Nanobody mutations against segregation/condensation protein A

A phenylalanine stands out on the target, segregation/condensation protein A from Eubacteriales: it lies in a largely helical site and meets all three binding loops (CDRs) of the starting nanobody. All structures here are computed, and their implications for binding are estimates that no experiment has checked.

Target sequence: MDYFKINKYSSIEENILYISKNIIELLKGSEKEFGKIVELYEKKFFTEMSVNIETSIYLAILFLFGIGKIDIENKKIKLVVE

Starting nanobody: EVQLVESGGGLVQAGGSLRLFCAASGFTFSRAIMAWLRQAPGKRREWVAYILSSGNAEYADSVRDRFTISRDNAKNTVSLQMNSLKPEDTAIYFCAALDLRILPITGDPYATLHWGQGTQVTVSS

Predicted starting complex, target first:
Amino acid sequence: MDYFKINKYSSIEENILYISKNIIELLKGSEKEFGKIVELYEKKFFTEMSVNIETSIYLAILFLFGIGKIDIENKKIKLVVE
Amino acid sequence: EVQLVESGGGLVQAGGSLRLFCAASGFTFSRAIMAWLRQAPGKRREWVAYILSSGNAEYADSVRDRFTISRDNAKNTVSLQMNSLKPEDTAIYFCAALDLRILPITGDPYATLHWGQGTQVTVSS
């Protein structure tokens, strides 16, 4: 998948869903603060810095929270099991 | 004012079917991601299905192949066809919307979340 293409010309929805799947992967091991999620995301998924990836990660977290897949407690973001 | 109003809930026998509806107003429905969630007594709210503005849909594993989400952008409605209902499907079902926008001056993306009040589905054994 072309990261530059999906970030530049793909819909906001497509970007949020792609990023949401990757965030779930990062959270499988442990809960993390937002800043750590951004750091790990950039390392693991080879995201280009020409796009505001932090804003896109924030929107993906809002989506995941809205559908009940994650929870936020004491600045920690975690997967909701079951 | 944004409103999401669910309807179509009720009591049904195991193995039966129901169709839920959600009427939406107060935002641009055609660009939003729409979703159904449910909450059983004593349990956390859980994801059931979502549907993109394009009509592409995804489902939780527990309802895959039994439930179908669909949208009608002309009527600003989203629906959930629920087939082969089981007692564990008993819950309050909520409609949700993620309204995705671009700020007109800066071009920055942003979003707002909305939930409805819910409709009760009860599946008797």

Binder I33, Y50 and L98 gather around that phenylalanine, target F63. Binder S53 hydrogen-bonds to target E13, CDR3 covers a mostly nonpolar helical surface, and the framework reaches target G66, I67, K69 and D71. This nanobody is the initial working design, against which each mutant is compared until one replaces it. All mutations are in the binder.

L52H, in CDR2, is predicted to bind far more weakly. The leucine rests against target E13 and L17, whereas the histidine mutant has no reliable placement. A polar ring is probably a poor substitute for an aliphatic side chain beside target L17.

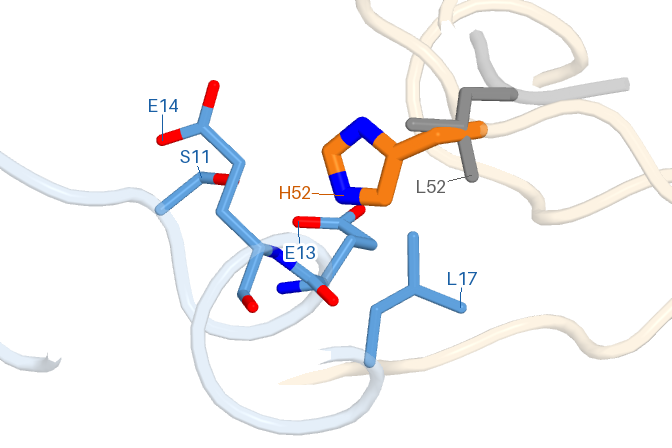
L52H, with the old side chain in gray, the new one in orange and target S11, E13, E14 and L17 in blue. The close-ups each come from a single predicted structure, whose polar contacts are dashed; the text counts only contacts that most of the models share.

Y50M, also in CDR2, ranks far worse. The tyrosine lies against target L17 and F63, and with methionine the modelled complex becomes uncertain. Hydrophobic character alone appears insufficient here.

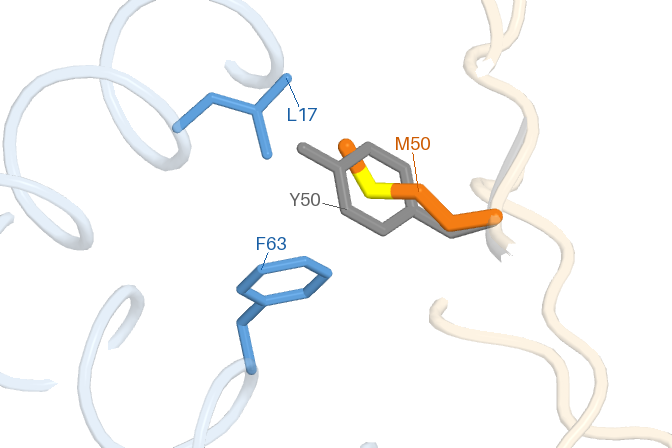
Y50M, laid onto the working design's pose, with target L17 and F63.

With I33V, in CDR1, the modelled interaction gets much weaker. Isoleucine touches both target E13 and F63; the valine mutant cannot be positioned with confidence. Valine is just one carbon smaller, which suggests that the full reach of isoleucine matters.

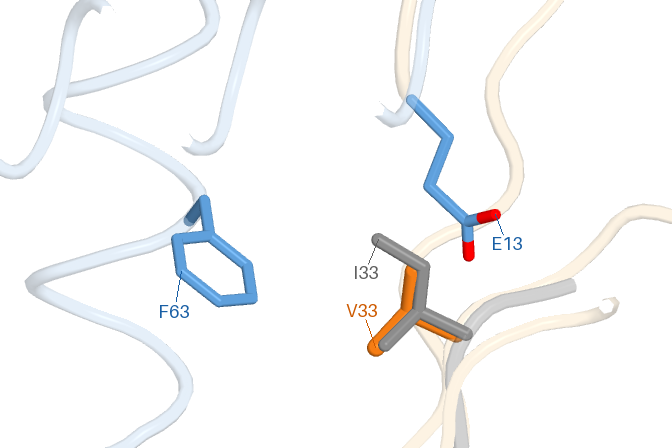
I33V beside target E13 and F63.

Y50T ranks about the same, and the working design stays as it is. Threonine keeps the contact with target F63 while giving up the one with L17. Neither an aromatic ring nor that L17 contact therefore seems essential at this position.

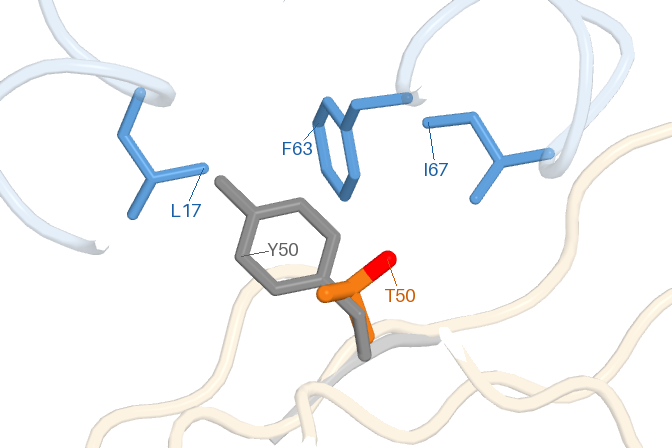
Y50T with target L17, F63 and I67.

R31K+P109T is predicted to bind much more weakly. In the working design, R31 of CDR1 only grazes target E13, while P109 of CDR3 sits against target T55 and L59. The mutant yields no trustworthy arrangement. Losing proline's packing and backbone restraint is a plausible cause, but the two mutations are not separated.

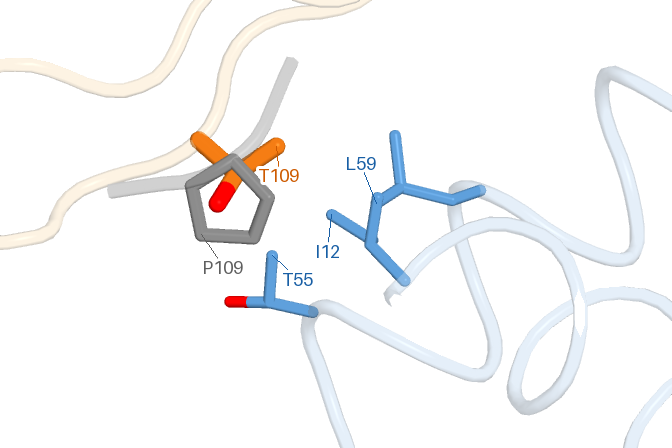
P109T with target I12, T55 and L59.

Y50A ranks far worse. Tyrosine's contacts with target L17 and F63 give way to an unresolved binding mode. A lone methyl group may be too small to keep the hold on target F63 that threonine manages.

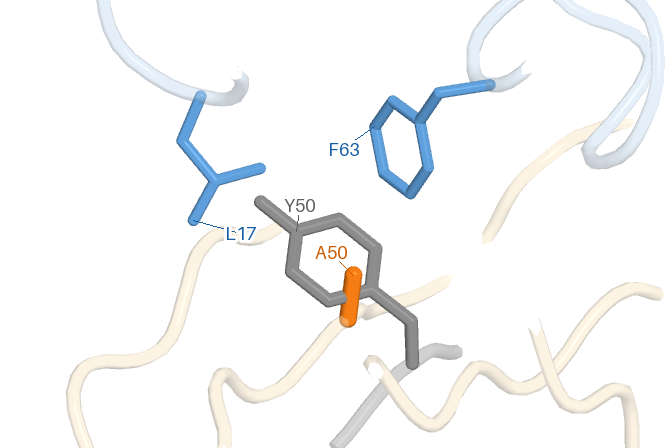
Y50A beside target L17 and F63.

With L113T, in CDR3, the modelled interaction gets weaker. Leucine covers target L62 and G66, and the contacts of its replacement cannot be reliably assigned. Glycine leaves room on a helix surface, which a leucine probably fills better than a short, polar threonine.

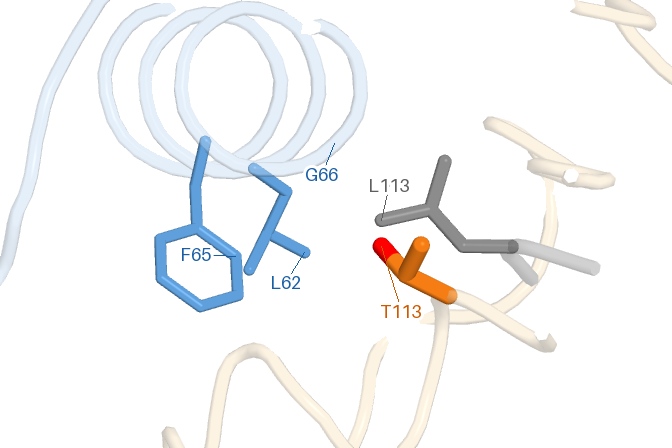
L113T with target L62, F65 and G66.

P109N is predicted to bind far more weakly. The proline ring had nestled against target T55 and L59, and with asparagine the nanobody finds no convincing position. Replacing this proline is thus damaging on its own in the model, perhaps because it both stiffens CDR3 and offers a nonpolar surface.

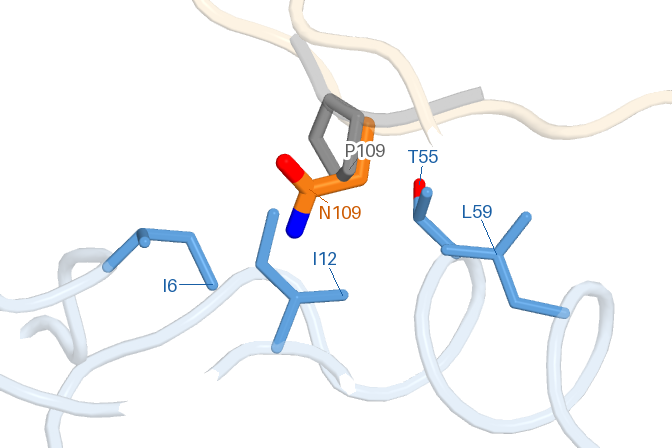
P109N among target I6, I12, T55 and L59.

Y50I also ranks far worse. No dependable model shows what replaces tyrosine's contacts with target L17 and F63. Isoleucine branches like the tolerated threonine but is larger and lacks a hydroxyl. Tyrosine and threonine share that group, although the contacts do not establish a role for it.

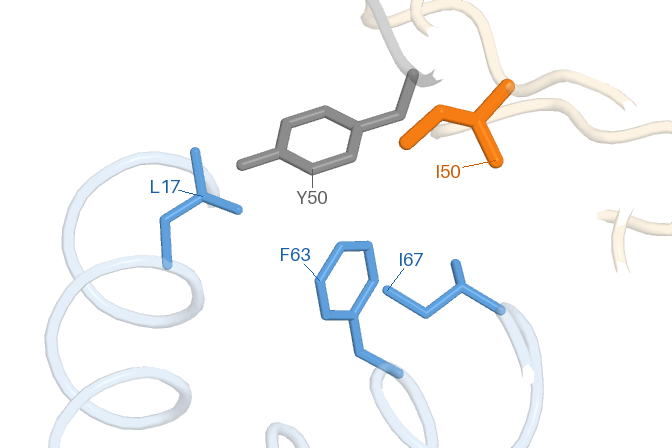
Y50I with target L17, F63 and I67.

I33N makes the modelled interaction much weaker. Where isoleucine spans target E13 and F63, asparagine leaves the geometry in doubt. Together with the valine result, this suggests that the position needs both nonpolar character and sufficient size.

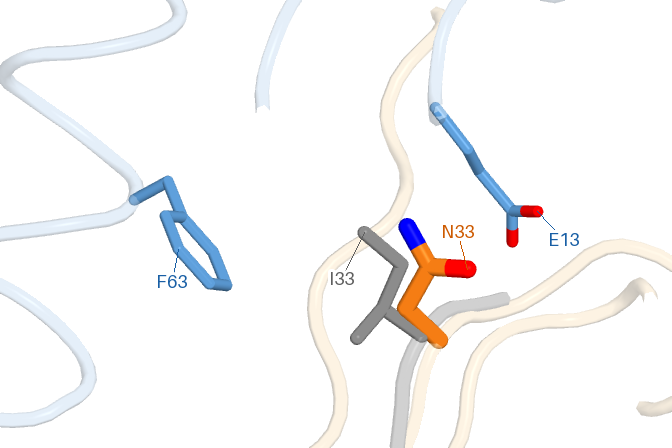
I33N, superimposed on the working design's pose, with target E13 and F63.

A111I, in CDR3, is predicted to bind much more weakly. Alanine only brushes target L59 and L62, and the mutant does not settle into a credible complex. Light contact need not mean spare room: a branched side chain may crowd the helix or distort the loop.

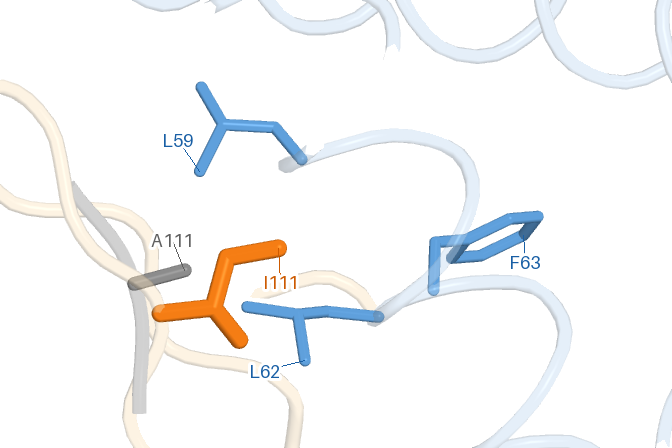
A111I with target L59, L62 and F63.

N56R, in CDR2, is predicted to bind more tightly and becomes the working design. Asparagine has no consistent partner, whereas arginine forms a salt bridge with target E14. Its positive charge also comes near target K21, but the new pairing apparently outweighs any repulsion.

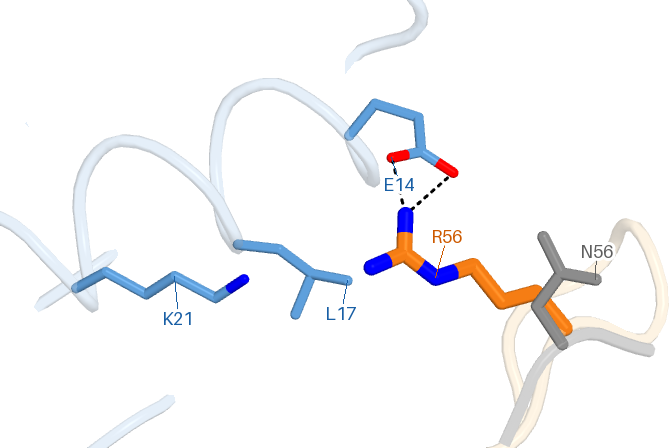
N56R with target E14, L17 and K21.

R56E+A111W ranks far worse, so R56 stays. The mutant's placement is too uncertain to read contacts from. Glutamate cannot keep the salt bridge to target E14 and may repel it, while tryptophan adds great bulk where alanine skims target L59 and L62. Either mutation, or both, could be responsible.

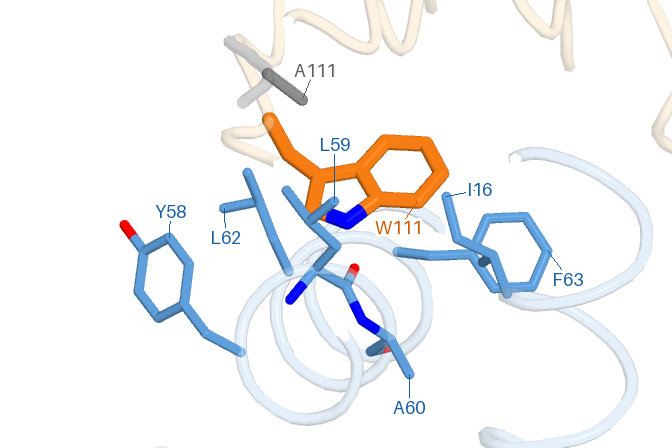
A111W, laid onto the working design's pose, with target residues including I16, L59, L62 and F63.

With L103D+D108L, both in CDR3, the modelled interaction gets stronger, and the pair joins N56R in the working design. Position 103 has no lasting target contact before or after. At 108, aspartate lightly touches target N52, and leucine lightly touches both N52 and T55. Meanwhile, binder W115 loses its hydrogen bond to the backbone of target G66. These contacts do little to explain the gain. Moving a charge away from the interface may help, but neither mutation can be credited alone.

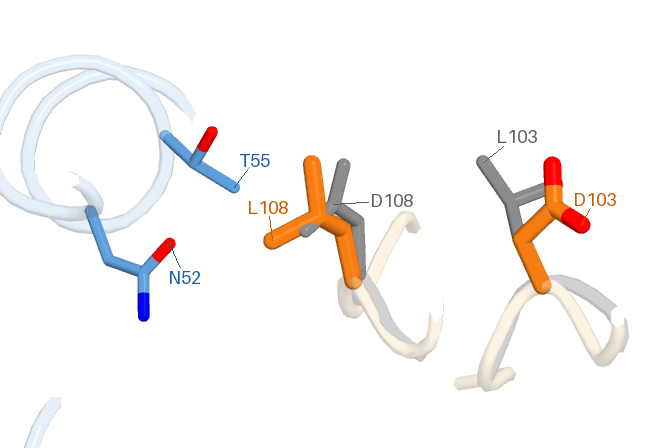
L103D+D108L with target N52 and T55.

R31N, in CDR1, ranks better and is carried forward. In the current working design the arginine lies against target Y9, and asparagine does the same. A shorter, neutral side chain may sit there more comfortably, though the unchanged partner leaves the reason open.

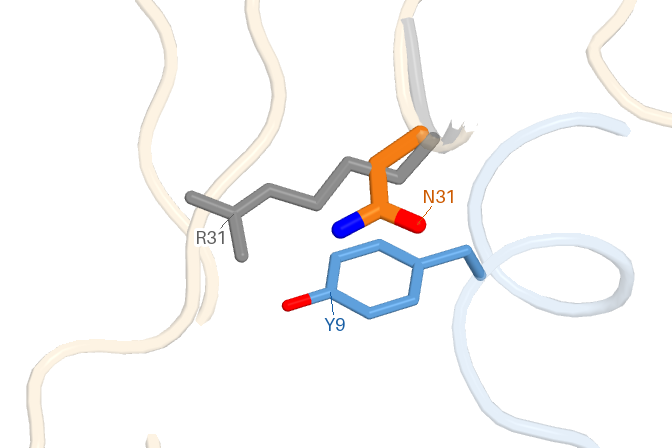
R31N beside target Y9.

R101Q+G107D, both in CDR3, leaves predicted binding about level and is not kept. Glutamine at 101 grazes target Y9 just as arginine does. Glycine at 107 has no regular contact, while aspartate gains a salt bridge with target K8. However, binder L100 loses its packing against target E13 and I16, so gain and loss may cancel.

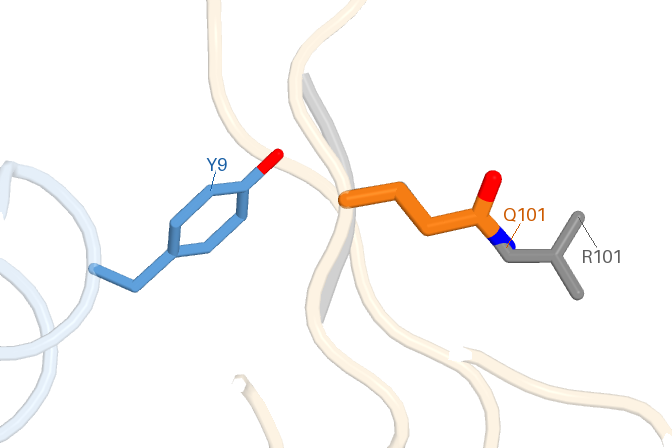
R101Q beside target Y9.

The best design overall is R31N+N56R+L103D+D108L. It ranks far better than the starting nanobody, and its interface is predicted with moderate confidence.

Final nanobody: EVQLVESGGGLVQAGGSLRLFCAASGFTFSNAIMAWLRQAPGKRREWVAYILSSGRAEYADSVRDRFTISRDNAKNTVSLQMNSLKPEDTAIYFCAALDLRIDPITGLPYATLHWGQGTQVTVSS

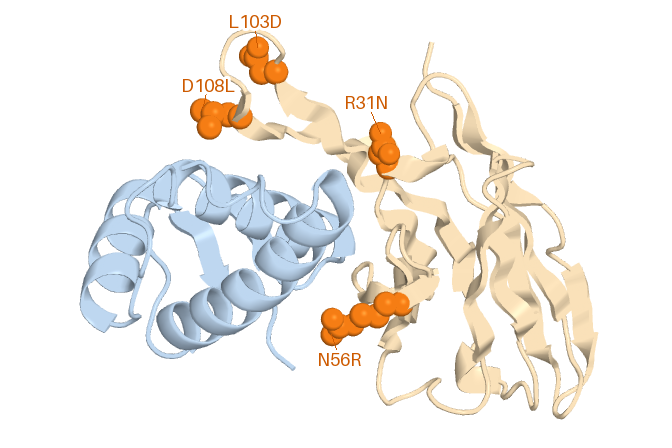
The whole final complex, with the target in pale blue, the binder in pale orange and side chains that differ from the start as orange spheres.

The predictions favor a binder with a closely fitted nonpolar core. Binder I33, Y50 and L98 surround target F63, and binder L52 joins Y50 on target L17. In CDR3, L100 covers target Y9, I12, E13 and I16, P109 meets target I12, T55 and L59, and L113 covers target L62, F65 and G66. The framework extends this surface through L37 and W47 on target I67 and W115 on target F65. Among the residues compared, the models prefer isoleucine at 33, leucine at 52 and 113, proline at 109 and a small alanine at 111. Position 50 accepts tyrosine or threonine.

Around that core, the predictions favor arginine at binder 56 to pair with target E14, asparagine at 31 against target Y9, and aspartate at 103 together with leucine at 108. The hydrogen bonds from binder S53 to target E13 and the salt bridge from binder R44 to target D71 are present in both the starting and final designs, although no mutant probes them. The models argue against shortening I33, putting polar replacements at 33, 52, 109 or 113, using methionine, alanine or isoleucine at 50, and adding bulk at 111. They also suggest that an extra salt bridge may bring no net benefit when core packing is lost along with it.